# Editing a nanobody against an XRE family transcriptional regulator from Bacillota

Target sequence: MKKSLSEARVEMGYTQDEMSKLLKIGISTYNQYETGARNVPAEIVDEISRILKIEKSEFFLPTKFTISKLKAS

Starting nanobody, numbered sequentially along the chain: QVQLQESGGGLVQAGGSLRLSCAKSGRSSSIIRMGWFRQAPGKEREFVAAIMIEVDTTNYADSVKGRFTILRDKGMNTAYLQMNSLEPEDTAVYYCAAGRWTPDNTTKKVFWGQGTQVTVSS

Modelled complex:
Amino acid sequence: MKKSLSEARVEMGYTQDEMSKLLKIGISTYNQYETGARNVPAEIVDEISRILKIEKSEFFLPTKFTISKLKAS
Amino acid sequence: QVQLQESGGGLVQAGGSLRLSCAKSGRSSSIIRMGWFRQAPGKEREFVAAIMIEVDTTNYADSVKGRFTILRDKGMNTAYLQMNSLEPEDTAVYYCAAGRWTPDNTTKKVFWGQGTQVTVSS
């Protein structure tokens, strides 16, 4: 089963603040990646995979668009 | 393998200070954080302080915030716990820890030291 980004981060023992510093982005931007309020650039997905030592295929990013699309269909 | 060696414990009067040291030997990719836990007689081991190795982010238990400071020496693989304004309630065996755990101190992979006694008398 795929893990959310939040679940993968917690499993590896990082805080959101630590992730934001490792990724060299703002803490609010990182939080928005985890909640799905902001799309994650492909370069950031690559860095997340490297930091968390997890294949991109093994985690998912929540999106508000995905939830809205399911409701509309 | 990874080994942790604590030092700096001892007997001190209330209001006094101590500095604990923990030297890490060996390497493991599972180590992202170093920290300190303590265990008083008849109680469960409790979190004290932690520092993340790569970015130096720190966490403290509420009971020690403002009195204890965790530091590390990047060139020596050593973590320090500066303990100020010590109280009798701080009396415990202090354990160095290295590994992975979340900020709520749920741990997955942790290497432990042997412990060093801190005794605070009134």
């Amino acid at each position: 089963m795929k893990k959310s980004l939040s679940e993968a981060r917690v499993e590896m023992g990082y805080t959101q603040d630590e992730m934001s510093k490792l990724l060299k982005i703002g803490i609010s931007t990182y939080n928005q990646y985890e909640t799905g309020a902001r799309n994650v650039p492909a370069e950031i997905v690559d860095e997340i995979s490297r930091i968390l030592k997890i294949e991109k295929s093994e985690f998912f990013l929540p999106t508000k668009f995905t939830i809205s699309k399911l409701k509309a269909s | 393998q990874v080994q942790l060696q604590e030092s700096g414990g001892g007997l001190v009067q209330a209001g006094g200070s101590l500095r604990l040291s923990c030297a890490k030997s060996g390497r493991s990719s599972s180590i992202i954080r170093m920290g300190w836990f303590r265990q008083a007689p008849g109680k469960e081991r409790e979190f004290v302080a932690a520092i993340m190795i790569e970015v130096d982010t720190t966490n403290y238990a509420d009971s020690v915030k403002g009195r204890f400071t965790i530091l590390r020496d990047k060139g020596m693989n050593t973590a320090y716990l500066q303990m100020n304004s010590l109280e009798p309630e701080d009396t415990a065996v202090y354990y160095c820890a290295a590994g992975r755990w979340t900020p709520d101190n749920t741990t997955k992979k942790v290497f432990w030291g042997q412990g060093t006694q801190v005794t605070v008398s009134s």

All structures and outcomes here are computed predictions of the interface, not laboratory measurements.

## The binder's three CDR loops

Candidate 1 makes R33V in CDR1, T57L in CDR2 and W101F in CDR3. The starting nanobody, our working design, cannot be placed reliably on the target, so its contacts are unknown. What do these hydrophobic replacements do?

Prediction: Computed binding is weaker. The candidate cannot be placed either, leaving no contacts to explain why.

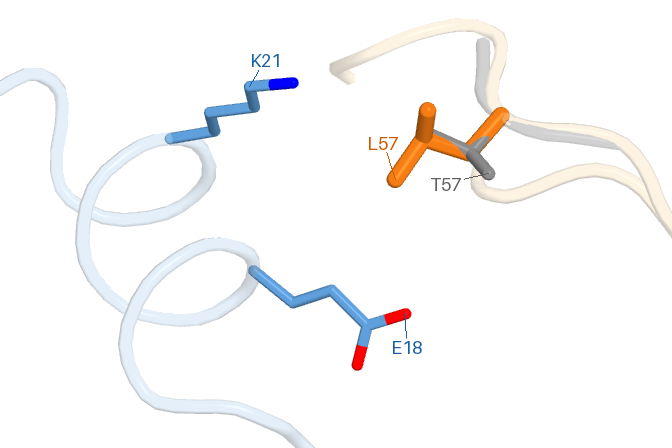
T57L is overlaid near target Glu18 and Lys21, with the old side chain gray, the new one orange and target residues blue. These views use one predicted model apiece and draw its polar contacts as dashes; some don't hold up in repeat predictions, and the text doesn't count them.

Candidate 2 makes K108R in CDR3, where the lysine has no established partner. Does exchanging one positive side chain for another matter?

Prediction: Modelled binding is essentially unchanged. The position on the target stays uncertain, and the edit is dropped.

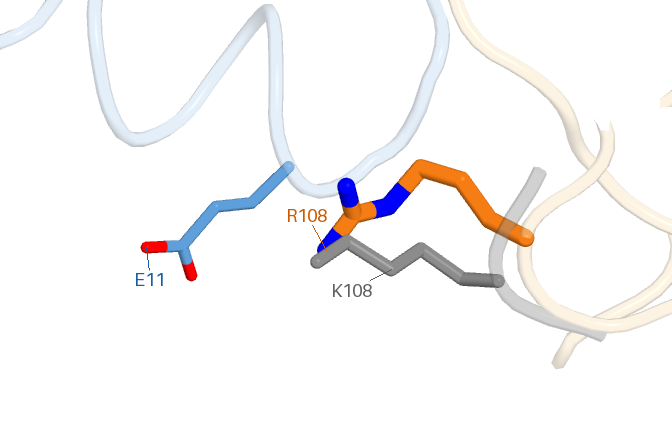
K108R is shown with target Glu11.

Candidate 3 combines R33K, E54R and R100Y, one per loop, all at residues without known contacts. How does this rearrangement of charges fare?

Prediction: It is predicted to destabilize the complex. With no dependable binding geometry, no single edit can be blamed.

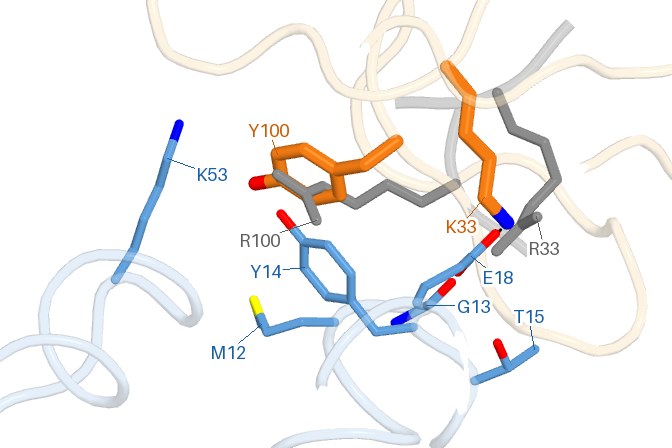
R100Y and R33K appear with target Met12, Gly13, Glu18 and Lys53.

## CDR2

Candidate 4 makes M52R and E54Y at two residues whose partners are unknown. What follows from adding a positive charge and removing a negative one?

Prediction: Predicted binding weakens. The model still finds no convincing placement, so the cause is unclear.

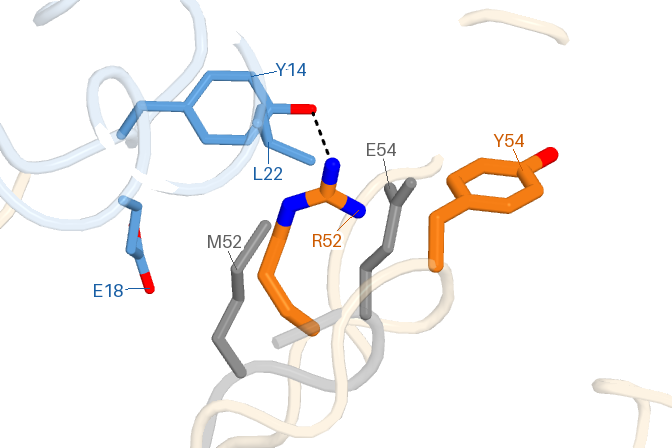
M52R and E54Y are drawn with target Tyr14, Glu18 and Leu22.

Candidate 5 pairs E54A with V55Y, again without known contacts for the old residues. How does a small side chain beside an aromatic one perform?

Prediction: Binding is expected to be weaker. The interface remains unresolved, and the starting nanobody stays the working design.

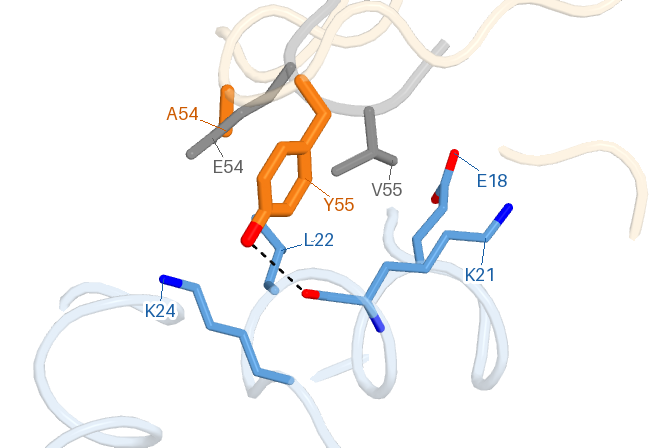
V55Y and E54A appear with target Glu18, Lys21, Leu22 and Lys24.

Candidate 6 makes V55L alone, lengthening a hydrophobic side chain that has no established contacts. What does one more carbon do?

Prediction: Predicted binding is stronger, and this becomes the working design. A credible interface emerges, with Leu55 resting against Glu18, Lys21 and Leu22 on a target helix. Leucine probably reaches farther than valine, meeting the target's leucine and the nonpolar stems of the two charged residues.

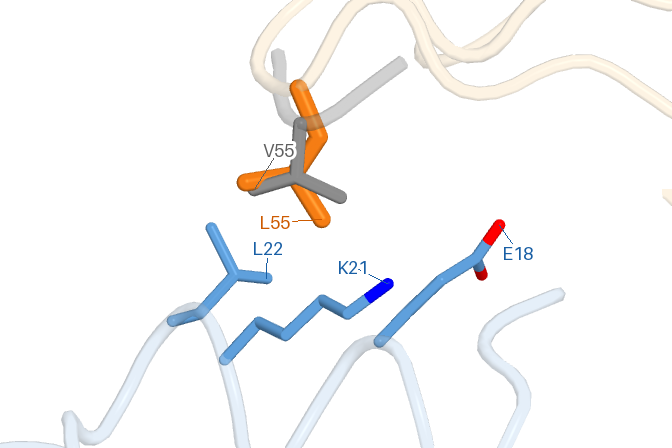
V55L is shown with target Glu18, Lys21 and Leu22.

## CDR3, CDR1 and their neighbors in CDR2

Candidate 7 makes T102M, P103N and K108G in CDR3. Thr102 lies against target Val10 and Gly13, Pro103 meets target Thr15, and Lys108 grazes target Val10 and Glu11. What is the net effect?

Prediction: Computed binding holds level, so the edits are not kept. Met102 adds target Tyr14 and Thr15 to its contacts, while Asn103 only brushes Thr15 and Gly108 makes no lasting contact. Gains and losses may cancel.

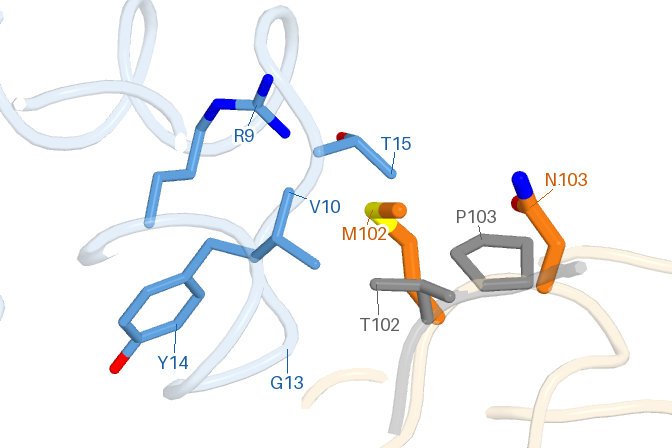
T102M and P103N are drawn with target Val10, Gly13, Tyr14 and Thr15.

Candidate 8 makes I32P in CDR1, where Ile32 sits against Gly13 and Tyr14 in a target loop. How does proline's rigid ring compare?

Prediction: There is no appreciable change in predicted binding, and Ile32 stays. Pro32 keeps the Tyr14 contact but loses Gly13, suggesting that the latter contributes little here.

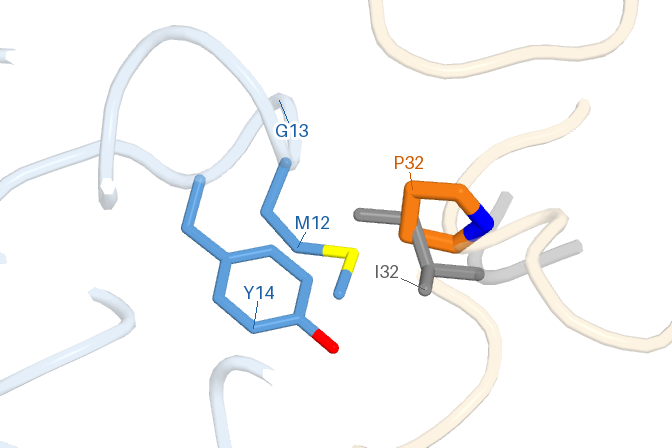
I32P appears with target Met12, Gly13 and Tyr14.

Candidate 9 combines S29E, I32V and L55N. Ser29 skims target Lys53, Ile32 contacts target Gly13 and Tyr14, and Leu55 covers target Glu18, Lys21 and Leu22. How does this more polar set fare?

Prediction: Modelled binding is much weaker, and the nanobody loses its defined placement. Polar asparagine plausibly cannot replace leucine's hydrophobic contact, though the other edits may contribute.

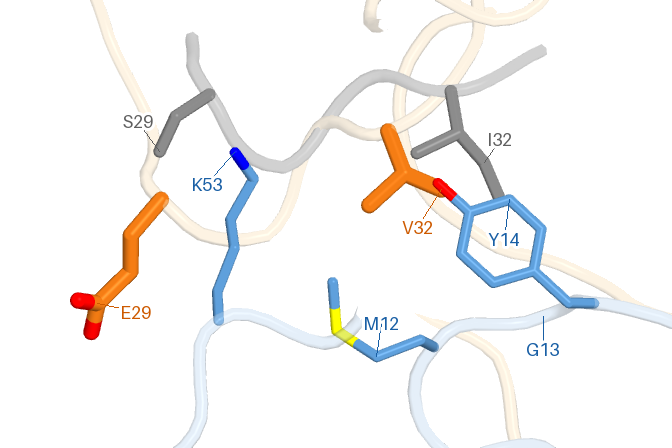
I32V and S29E are shown with target Gly13, Tyr14 and Lys53.

Candidate 10 makes I32P, R33H and E54D. Beside Ile32's contacts with target Gly13 and Tyr14, Arg33 hydrogen-bonds to the Gly13 backbone and forms a salt bridge with target Glu18. Glu54 leans on target Leu22. What happens when these side chains shrink?

Prediction: The edits are predicted to destabilize the complex severely, leaving no trustworthy geometry. Since I32P alone is tolerated, suspicion falls on the other two. Histidine, shorter than arginine and usually uncharged, is probably a poor partner for Glu18.

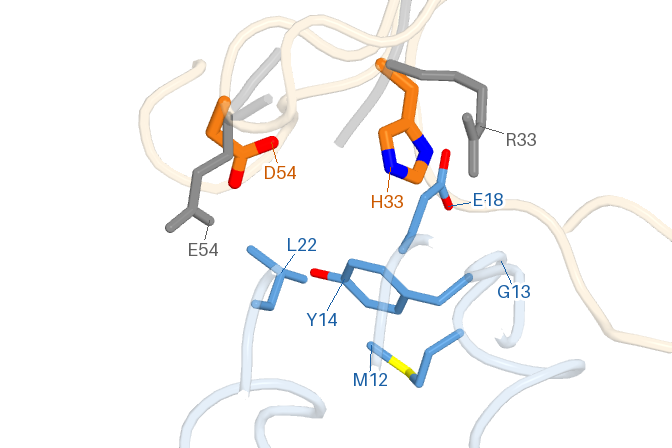
R33H and E54D appear with target Gly13, Glu18 and Leu22.

Candidate 11 pairs L55Y with P103I. Leu55 contacts target Glu18, Lys21 and Leu22, and Pro103 contacts target Thr15. What do larger side chains do here?

Prediction: Predicted binding falls sharply, and the interface can no longer be resolved. Tyrosine may be too bulky for leucine's site, or losing proline may loosen CDR3.

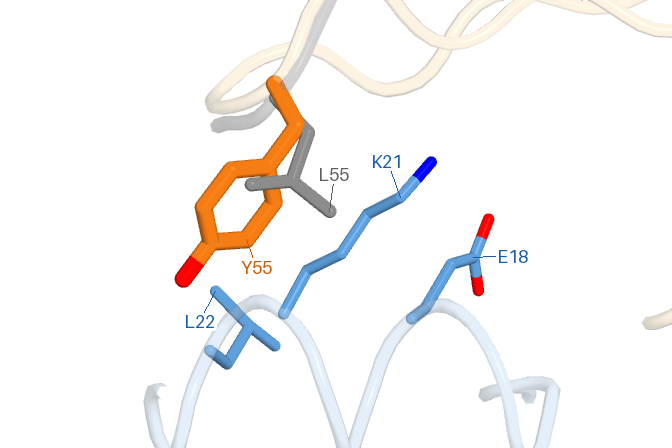
L55Y is drawn with target Glu18, Lys21 and Leu22.

Candidate 12 makes W101F and N105H in CDR3. Trp101 only grazes target Gly13, and Asn105 has no consistent partner. What comes of shrinking one ring and adding another?

Prediction: The pair is predicted to stabilize the complex, and both edits enter the working design. Phe101 still just grazes Gly13, while His105 settles against target Val10. A ring covering this hydrophobic residue could explain the gain, but neither edit is tested alone.

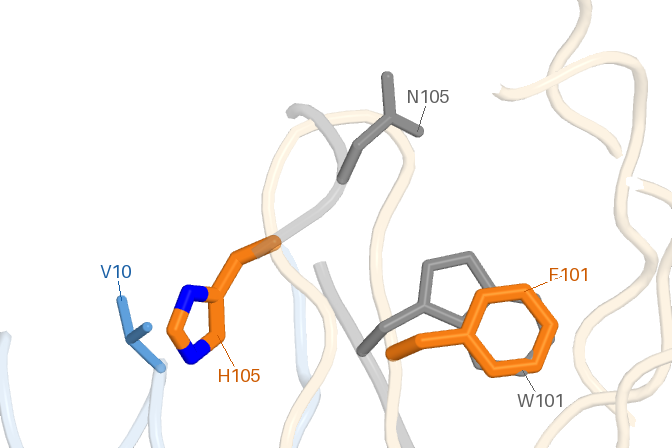
N105H and W101F are shown with target Val10.

## The interface around target Gly13 and Glu18

Candidate 13 makes T57I and F101Y. Thr57 lightly touches target Glu18 and Lys21, and Phe101 lightly touches target Gly13. Does moving a hydroxyl from CDR2 to CDR3 matter?

Prediction: Expected binding stays about the same, and neither edit is kept. Ile57 sits more snugly on Glu18 and Lys21, Tyr101 still skims Gly13, and binder Met52 gains target Leu22. However, binder Leu55 loses Glu18, and binder Arg100 loses a hydrogen bond to the target's Met12 backbone, perhaps offsetting those gains.

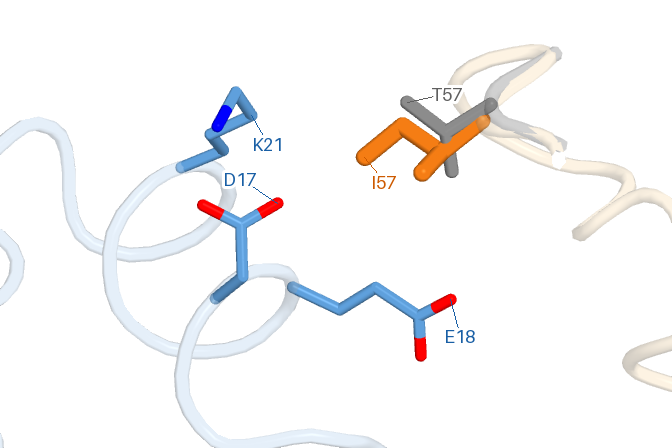
T57I appears with target Asp17, Glu18 and Lys21.

Candidate 14 combines R33K, M52P and E54Q. Arg33 bonds to the target's Gly13 backbone and Glu18, Met52 lies against target Tyr14 and Glu18, and Glu54 meets target Leu22. How does the complex respond?

Prediction: Computed binding is stronger, and all three edits join the working design. Lys33 preserves both the hydrogen bond and the salt bridge. Pro52 retains only Glu18, Gln54 merely brushes Leu22, and binder Arg100 loses its hydrogen bond to the target's Met12 backbone. These contacts do not explain the gain. Proline might stiffen CDR2, or removing Glu54's charge might ease repulsion from target Glu18.

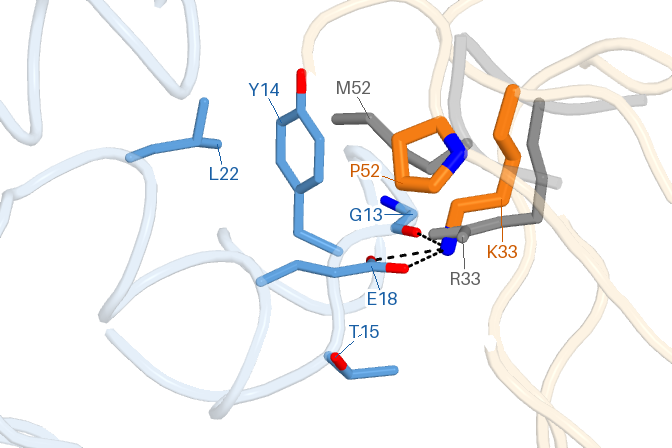
R33K and M52P are drawn with target Gly13, Tyr14, Glu18 and Leu22.

Candidate 15 makes I32W and L55Y. Ile32 rests on target Gly13 and Tyr14, and Leu55 on target Glu18, Lys21 and Leu22. How do aromatic rings perform at these sites?

Prediction: Predicted binding is far weaker, with no reliable placement. Crowding is plausible at either site. Every candidate carrying Tyr55 loses ground, though always alongside another edit.

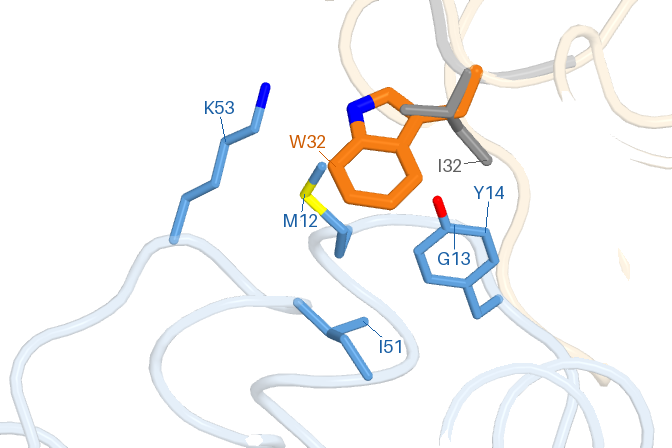
I32W is shown with target Met12, Gly13, Tyr14, Ile51 and Lys53.

Candidate 16 pairs L55G with R100S. Leu55 contacts target Glu18, Lys21 and Leu22, while Arg100 lies against target Met12, near the similarly charged target Lys53. What does trimming both do?

Prediction: A large destabilization of the complex is predicted, and the nanobody's position becomes uncertain. Lost packing, probably including leucine's, seems to outweigh any relief of charge repulsion.

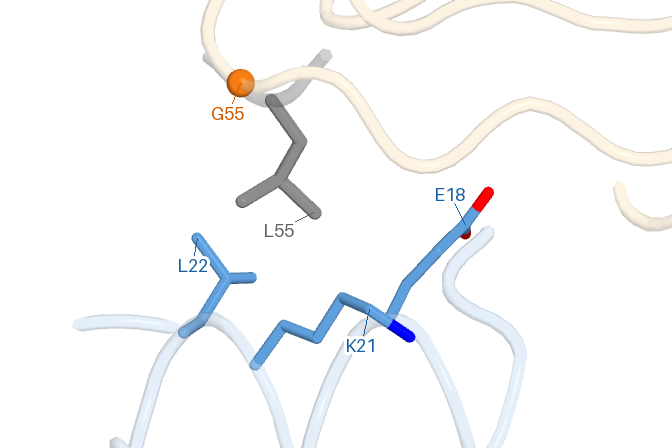
L55G appears with target Glu18, Lys21 and Leu22.

## What this target wants from a binder

The best design is candidate 14, carrying R33K, M52P, E54Q, V55L, W101F and N105H. Its predicted binding is far stronger than the starting nanobody's, with moderate confidence in the interface.

Final sequence: QVQLQESGGGLVQAGGSLRLSCAKSGRSSSIIKMGWFRQAPGKEREFVAAIPIQLDTTNYADSVKGRFTILRDKGMNTAYLQMNSLEPEDTAVYYCAAGRFTPDHTTKKVFWGQGTQVTVSS

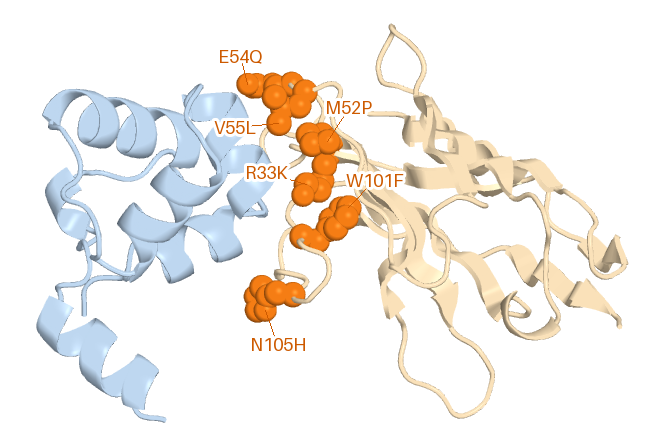
The final complex shows the target in pale blue, the binder in pale orange and side chains that differ from the start as orange spheres.

The predictions favor leucine at binder position 55, against target Glu18, Lys21 and Leu22. This is the only gain traced to a single edit. At binder position 33, they favor a long, positive side chain, lysine or arginine, that reaches both target Glu18 and the Gly13 backbone.

Around these anchors, binder position 32 accepts isoleucine or proline against target Tyr14, and binder Pro52 and Thr57 contact target Glu18 and Lys21, respectively. In CDR3, Arg100 covers target Met12, Thr102 spans target Gly13 to Thr15, His105 meets target Val10, and Thr107 meets target Glu11.

The predictions disfavor tyrosine, asparagine or glycine at binder position 55, histidine at 33, tryptophan at 32 and serine at 100, although each appears only in combination with other edits. Extra contacts at 57 or 102 bring no net predicted gain in the combinations tried.